Review of a minibinder against ErpA

This site on the alphaproteobacterial iron-sulfur cluster insertion protein ErpA mixes exposed hydrophobic side chains with acidic residues and a glycine-rich stretch. A binder has to cover the greasy surface while finding partners for the charges and backbone groups it takes out of water. All structures and outcomes here are computed, not measured.

Target sequence: MTQENNISISKIAADKIKNIIASENKDSMLKISVLGGGCAGFSYKFDLVSNTEKGDIVIEGYGAKVIIDEISVPYIQGSIIDYKNDLIGQSFEIKNPNATSECGCGTSFSM

Starting 65-residue binder: NSYAERAADLAIHMAKNNPDKGQAYLDYLKKSGKFGKSPEFKEALKKKKEKQPKKVQKLLDKFLS

A model of the two together, with the target as the first chain:
Amino acid sequence: MTQENNISISKIAADKIKNIIASENKDSMLKISVLGGGCAGFSYKFDLVSNTEKGDIVIEGYGAKVIIDEISVPYIQGSIIDYKNDLIGQSFEIKNPNATSECGCGTSFSM
Amino acid sequence: NSYAERAADLAIHMAKNNPDKGQAYLDYLKKSGKFGKSPEFKEALKKKKEKQPKKVQKLLDKFLS
Repeated sequence: MTQENNISISKIAADKIKNIIASENKDSMLKISVLGGGCAGFSYKFDLVSNTEKGDIVIEGYGAKVIIDEISVPYIQGSIIDYKNDLIGQSFEIKNPNATSECGCGTSFSM
Repeated sequence: NSYAERAADLAIHMAKNNPDKGQAYLDYLKKSGKFGKSPEFKEALKKKKEKQPKKVQKLLDKFLS
């Protein structure tokens, strides 16, 4: 049941996650949370955590793991966790098919 | 903000955008077991309800009843 969330990690994002964890804290995992608020109504929060909480979902891909808390899962359903590295800057990007708009900062979205 | 308050914010904001999606989200939280019986979550909803549009208030009242 938890394994059928249709949430995936791109190769580029997985490689970046592994690099971050290797350089900062090998025992940590990247956690993604959705918060209410922001310029577009919702926002993503990225944290390094050492433990999962009860109800957390673990997404695996290309040797990397991402934690998504239980209350955020419906908001991220069907998304690809990606990483953008272009001339403007570098950041994780959530390619969310349910989002109707995104703020210019890239961390806020509406549904 | 506590986890319960975060869940209440998410539910309310979704309901403001789309009441049907807000209802579905509340149903999801109720099925989790953590939130269907959580006094902290219900209290957070009651507190935040007062500032919401009537349509959202009705949906929250139905959930809280």

Each design modifies the incumbent, the best binder so far. Edited residues are always the binder's, and the partners they touch are the target's.

Design 1. His13→Glu/Ser32→Arg. In helix 1, His13 touches target Phe42 and hydrogen-bonds to the Gly41 backbone; in helix 2, Ser32 grazes Glu70. Predicted affinity rises, and this becomes the incumbent. Glu13 rests against Gly41 and Phe42, while Arg32 reaches Glu70. A long cation beside that acid plausibly helps, but neither edit is isolated.

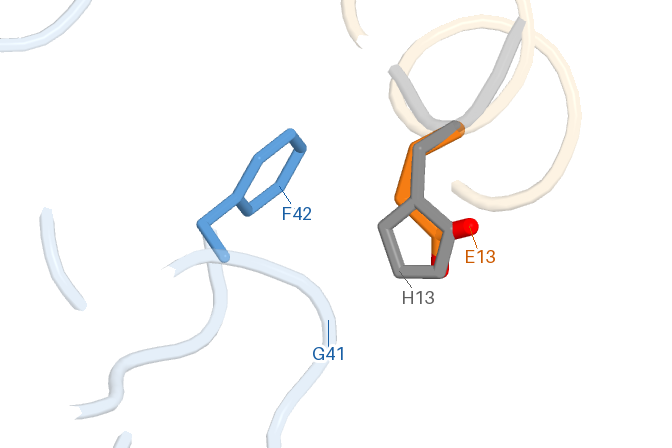
His13→Glu beside target Gly41 and Phe42, with the old side chain gray, the new one orange and target residues blue. Each close-up shows one of several predicted models, with close polar atoms joined by dashes; some don't hold up in repeat predictions, and the text doesn't count them.

Design 2. Tyr28→Trp. This helix 2 tyrosine touches target Pro74 and hydrogen-bonds to the Glu70 backbone. With the edit applied, modelled binding strengthens, and Trp28 is carried forward. The indole lies across Glu70, Val73 and Pro74, so broader packing seems to outweigh the lost hydrogen bond.

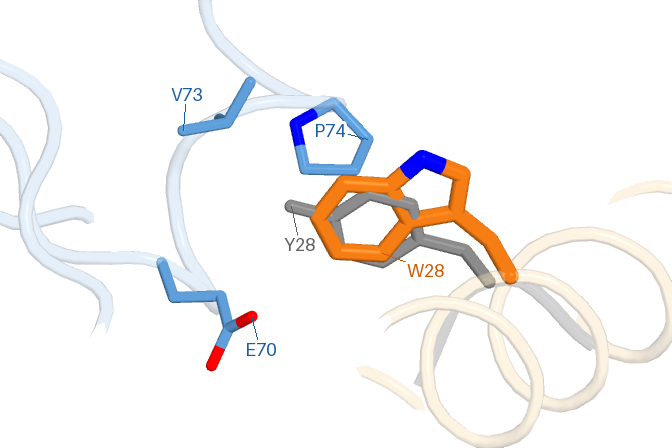
Tyr28→Trp with target Glu70, Val73 and Pro74.

Design 3. Asn17→Ile. Asn17, in helix 1, hydrogen-bonds to the backbone of target Met111. The edit leaves the complex's predicted stability about unchanged, and the incumbent stays. Ile17 meets Phe42 instead, while binder Trp28 loses Val73 and binder Leu29 loses Ile71. Gains and losses may cancel.

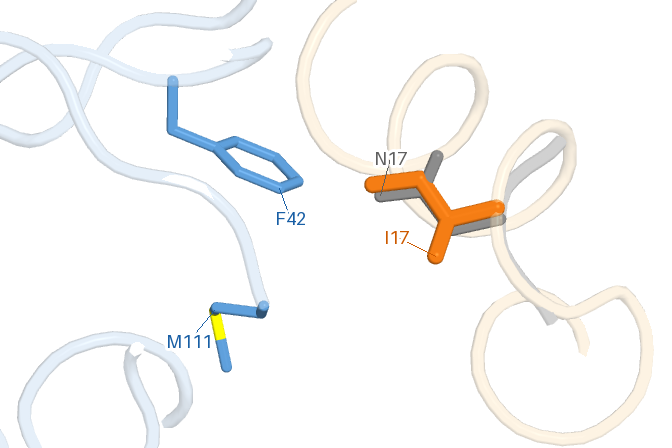
Asn17→Ile with target Phe42 and Met111.

Design 4. Tyr3→Phe/Met14→Phe. Both sit in helix 1. Tyr3 touches target Asp69 and Ile71 and hydrogen-bonds to the Glu70 and Ile71 backbone; Met14 lies against Phe42, Tyr75 and Met111. Binding is expected to decrease sharply. The binder cannot be placed reliably, so contacts offer no explanation.

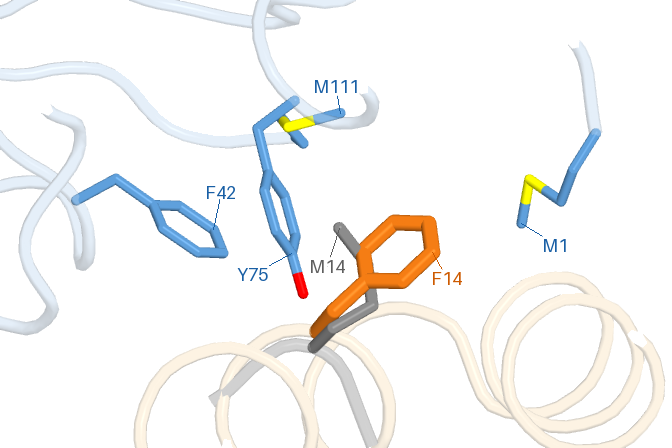
Met14→Phe with target Phe42, Tyr75 and Met111.

Design 5. Ala11→Leu/Glu13→His/Met14→Arg/Asn17→Leu. Along helix 1, Ala11 grazes target Tyr75, Glu13 touches Gly41 and Phe42, Met14 meets its hydrophobic partners, and Asn17 bonds to Met111. Predicted affinity falls steeply. Both leucines make only glancing contact, His13 touches Gly36 and Phe42, and Arg14 keeps methionine's partners, adding a bond to the Met111 backbone. Placing a charge among hydrophobic groups may be costly, though any of the edits could contribute.

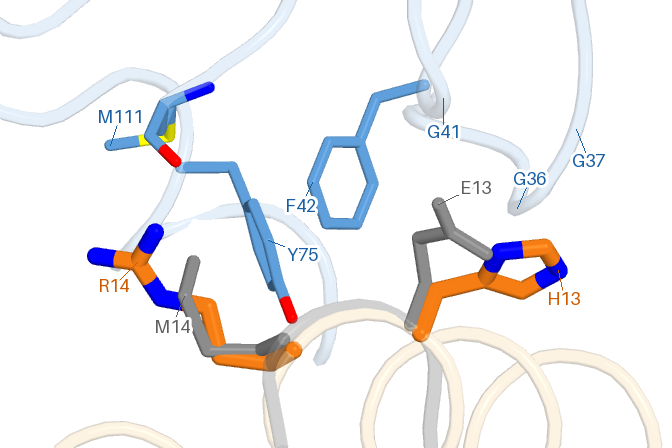
Met14→Arg/Glu13→His with target Gly36, Gly41, Phe42, Tyr75 and Met111.

Design 6. Lys34→Tyr/Phe35→Ile. In the loop after helix 2, Lys34 now has no stable partner, and Phe35 leans on target Ile71. With these edits, binding is predicted to weaken. Tyr34 finds Lys54, Ile35 hardly reaches Ile71, and binder Arg32 loses a salt bridge to Glu70. Either loss could be responsible.

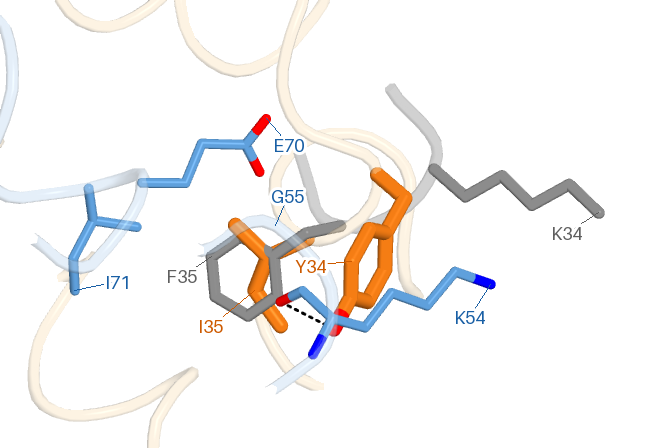
Lys34→Tyr/Phe35→Ile with target Lys54, Glu70 and Ile71.

Design 7. Tyr25→Ser/Trp28→Phe/Leu29→Phe/Phe35→Tyr. Tyr25, in helix 2, hydrogen-bonds to the target's Ile71 backbone and covers Pro74 and Tyr75. Trp28 spans Glu70, Val73 and Pro74, while Leu29 and Phe35 touch Ile71. The edits greatly destabilize the modelled complex. Ser25 bonds to Tyr75, Phe28 keeps only Pro74, Phe29 meets Ile71 and Tyr75, and Tyr35 disengages. The smaller residues at 25 and 28 probably surrender too much packing.

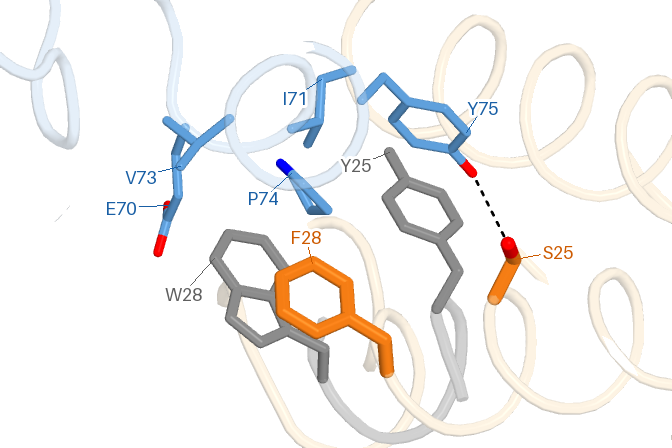
Tyr25→Ser/Trp28→Phe with target Glu70, Ile71, Val73, Pro74 and Tyr75.

Design 8. Met14→Tyr. The methionine contacts target Phe42, Tyr75 and Met111. Binding is expected to drop far below the incumbent's. Tyr14 retains only Met111, and although hydrogen bonds form elsewhere, binder Tyr25 loses its bond to Ile71. A rigid ring apparently cannot follow the surface as a flexible thioether does.

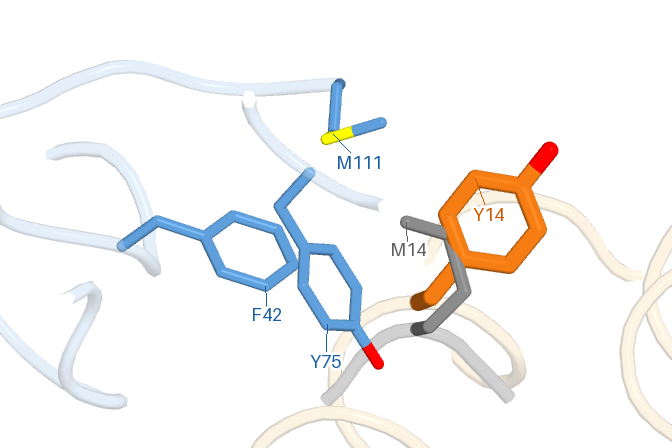
Met14→Tyr with target Phe42, Tyr75 and Met111.

Design 9. Glu13→Lys/Tyr25→His. Glu13 touches target Gly41 and Phe42; Tyr25 covers Pro74 and Tyr75 and bonds to Ile71. Computed affinity falls sharply. Lys13 adds Gly36, and His25 keeps the packing but bonds to Tyr75 instead. Binder Leu10 loses Ile71, and binder Met14 loses Phe42. The shorter ring or the charge reversal may unseat helix 1.

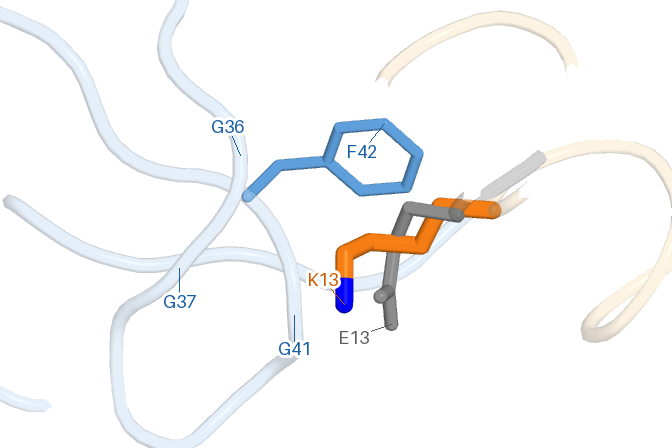
Glu13→Lys with target Gly36, Gly41 and Phe42.

Design 10. Tyr3→Phe. This removes the hydroxyl from a residue that bonds to the backbone of target Glu70 and Ile71. Modelled binding weakens. Phe3 still touches Asp69 and Ile71, but the hydrogen bonds vanish, along with some helix 2 packing. The hydroxyl therefore seems to provide anchoring that the ring alone cannot.

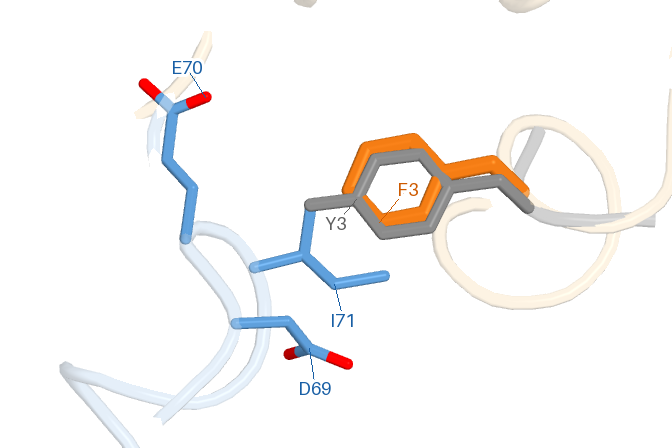
Tyr3→Phe with target Asp69, Glu70 and Ile71.

Design 11. Leu10→Phe/Glu13→Met/Met14→Leu/Arg32→Asp. Leu10, in helix 1, nestles among target Val34, Leu35, Phe42, Ile71 and Tyr75. Glu13 and Met14 share Phe42, and Arg32 pairs with Glu70. The edits severely destabilize the predicted complex, and no trustworthy placement emerges. Crowding at position 10 and repulsion between Asp32 and Glu70 are possible, but conjectural.

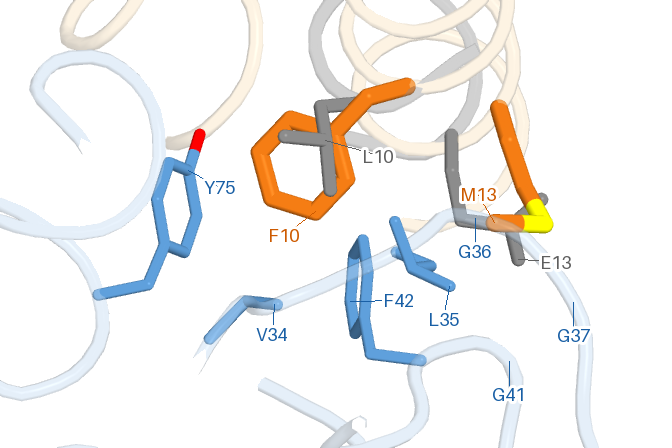
Leu10→Phe/Glu13→Met with target Val34, Leu35, Gly41, Phe42 and Tyr75.

Design 12. Met14→Phe. Met14 bridges target Phe42, Tyr75 and Met111. Binding is expected to decrease greatly. Like tyrosine, Phe14 keeps only Met111, and binder Tyr25 again loses its backbone bond. This points to the ring, rather than tyrosine's hydroxyl, as the difficulty in design 8.

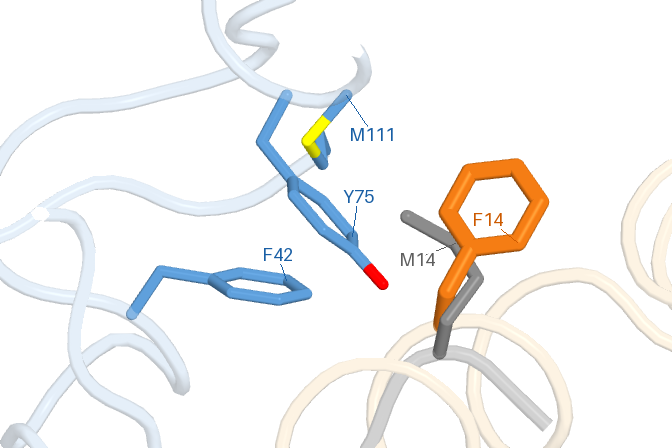
Met14→Phe with target Phe42, Tyr75 and Met111.

Design 13. Asp9→His/Glu13→Met. These helix 1 acids face the target's glycine-rich stretch, Asp9 at Gly36 and Glu13 at Gly41 and Phe42. Predicted affinity falls. His9 keeps Gly36, Met13 holds only Phe42, and binder Met14 slips off Phe42. Looser packing along this edge may explain the decline, without singling out either edit.

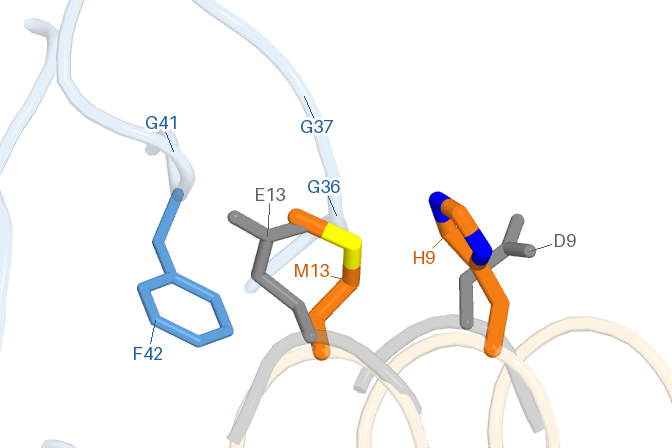
Asp9→His/Glu13→Met with target Gly36, Gly41 and Phe42.

Design 14. Lys34→Tyr/Lys46→Arg/Glu50→Asp/Phe63→Tyr. Lys34 in the loop, Lys46 and Glu50 in helix 3, and Phe63 in helix 4 all lack lasting target contacts. With these edits, binding is predicted to strengthen, and all four enter the incumbent. Tyr34 hydrogen-bonds to target Glu70 and lies against it and Ile71, which binder Leu29 and Phe35 release. The other edited residues still have no stable partner. Tyr34 is the likeliest contributor, but it is not isolated, and design 6 suggests that its placement depends on context.

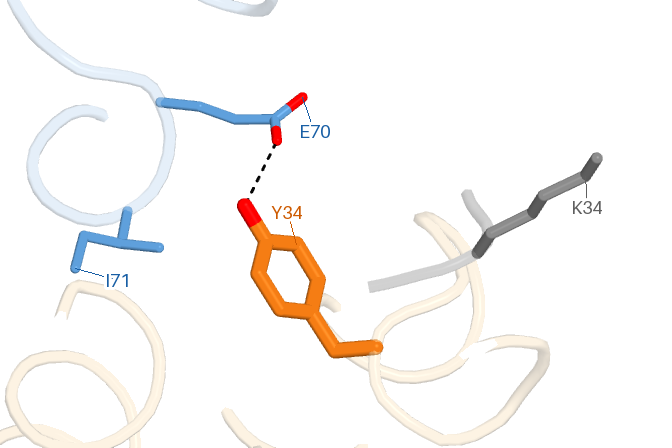
Lys34→Tyr with target Glu70 and Ile71, the old binder superimposed on the new pose.

Design 15. Tyr3→Arg/Leu10→Ile. Tyr3 bonds to the target's Glu70 and Ile71 backbone, and Leu10 occupies the hydrophobic centre. The pair strongly destabilizes the modelled complex. Arg3 forms salt bridges with Glu53, Asp56, Asp69 and Glu70 but approaches target Lys31. Ile10 loses Leu35 and Tyr75, perhaps because branching near the backbone fits this spot poorly.

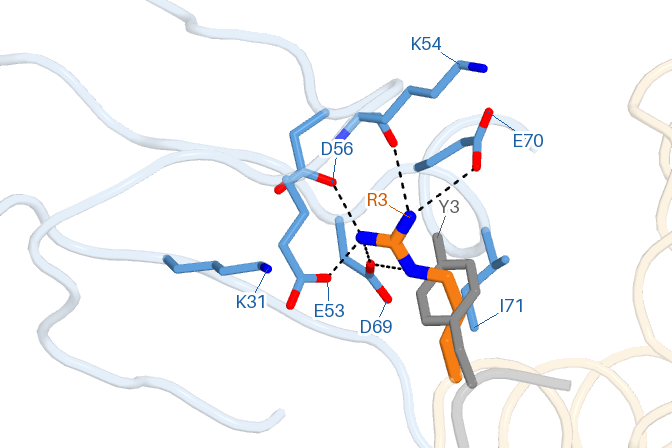
Tyr3→Arg with target Lys31, Glu53, Asp56, Asp69 and Glu70.

Design 16. Arg6→Glu. From helix 1, Arg6 forms a salt bridge with target Asp69, hydrogen-bonds to Ser72 and the Val34 backbone, and touches Leu35 and Ile71. Binding is expected to decrease. Glu6 merely brushes Ile71, and binder Tyr3 trades its backbone bonds for other partners. A carboxylate cannot replace arginine's donors and is probably repelled by Asp69.

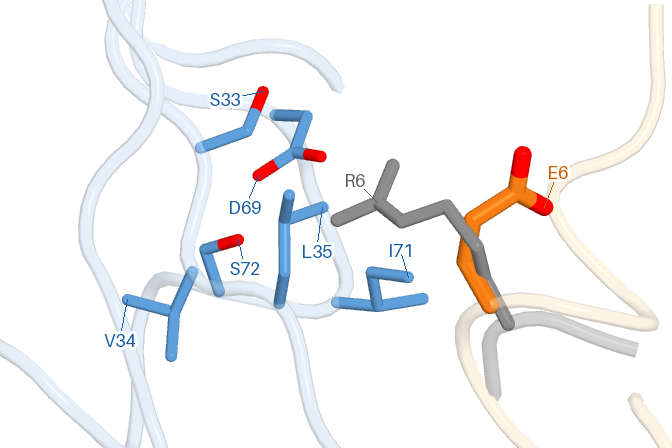
Arg6→Glu with target Val34, Leu35, Asp69, Ile71 and Ser72.

Design 17. Ala7→Gly/Tyr25→Leu. Ala7, in helix 1, rests on target Ile71, whose backbone bonds to Tyr25. Predicted affinity falls steeply. Gly7 scarcely reaches Ile71, and Leu25 keeps Pro74 and Tyr75 without the hydrogen bond. Binder Tyr3 also loses its backbone bonds. Both edits plausibly loosen the hold around Ile71, and glycine may also weaken the helix.

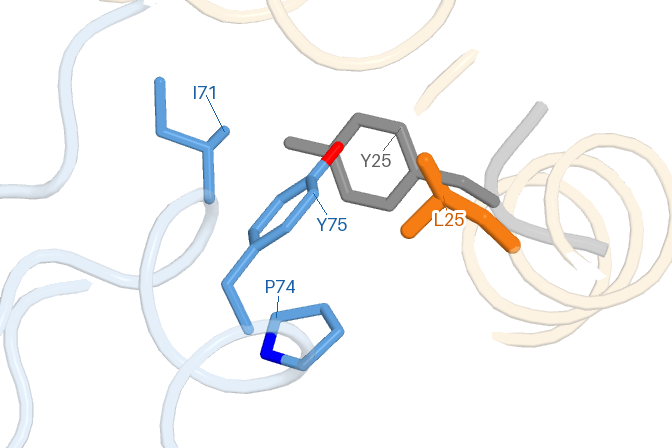
Tyr25→Leu with target Ile71, Pro74 and Tyr75.

Design 18. Tyr3→Glu/Glu13→Asn/Lys21→Gly/Trp28→Ser. Tyr3 bonds to the target backbone, Glu13 touches Gly41 and Phe42, Lys21 in helix 2 grazes Met111, and Trp28 covers Glu70, Ile71 and Pro74. With these edits, computed binding weakens greatly. Glu3 sits near the like-charged Asp69, Asn13 keeps only Phe42, Gly21 has no partner, and Ser28 keeps only Pro74. Binder Arg32 and Tyr34 lose contacts with Glu70, though binder Lys37 pairs with it. Repulsion and lost packing probably combine.

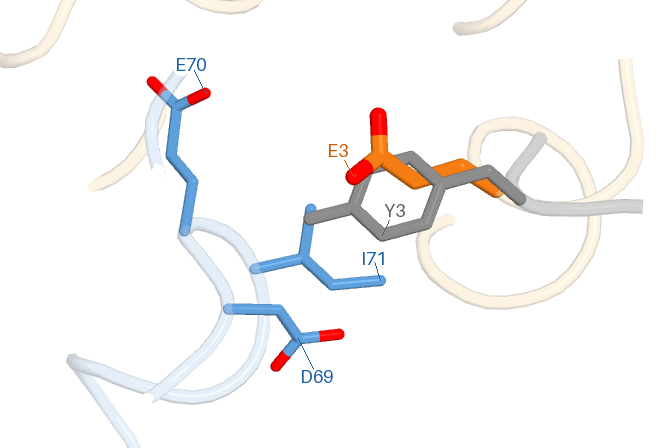
Tyr3→Glu with target Asp69, Glu70 and Ile71.

Design 19. Tyr3→Arg. Tyr3 lies against target Asp69 and Ile71 and bonds to the Glu70 and Ile71 backbone. The edit leaves predicted stability about level, so the incumbent stays. Arg3 makes the salt bridges seen in design 15, perhaps offset by nearby target Lys31 and by binder Arg6 losing Val34, Leu35 and Ser72. This implicates Leu10→Ile, alone or in combination, in that design's decline.

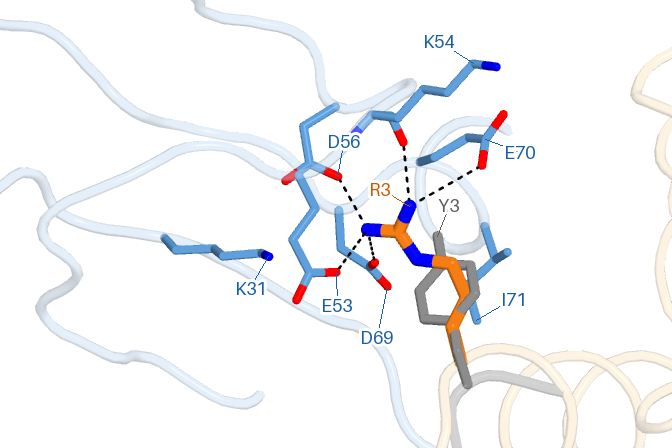
Tyr3→Arg with target Lys31, Glu53, Asp56, Asp69 and Glu70.

The best overall is design 14, predicted to bind far better than the start, with a confidently modelled interface. It carries His13→Glu/Tyr28→Trp/Ser32→Arg/Lys34→Tyr/Lys46→Arg/Glu50→Asp/Phe63→Tyr.

Final sequence: NSYAERAADLAIEMAKNNPDKGQAYLDWLKKRGYFGKSPEFKEALRKKKDKQPKKVQKLLDKYLS

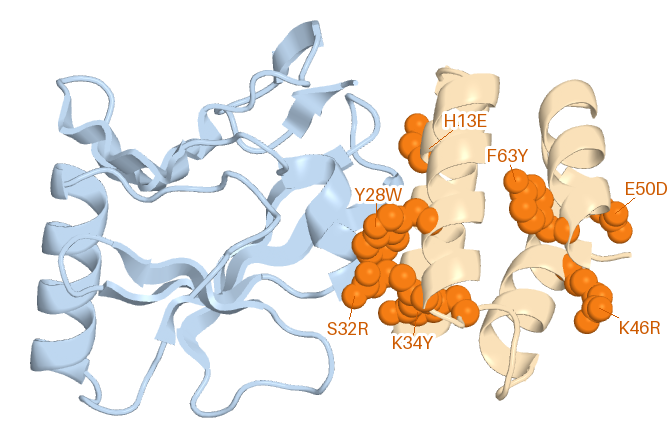
The whole final complex, with the target pale blue, the binder pale orange and side chains that differ from the start as orange spheres.

The predictions favor an aliphatic centre, with binder Leu10 and Met14 against target Phe42 and Tyr75, and binder Ala7 against Ile71. Around it they favor hydrogen-bond donors: tyrosines at binder positions 3 and 25 for the target backbone around Ile71, and Arg6 for target Asp69 and Ser72. Arginine is tolerated at position 3 without a net gain. Binder Trp28 supplies a broad ring over target Glu70 and Pro74. Binder Arg32 and Tyr34 beside Glu70, and Glu13 beside Gly41, are also favored, though only as parts of combined edits.

The predictions argue most directly against aromatic rings at binder position 14, an acid at 6 and phenylalanine at 3. With less certainty, because other edits accompany them, they also discourage reshaping Leu10, shrinking Tyr25 or Trp28, and placing acids at 3 or 32, opposite the target's Asp69 and Glu70.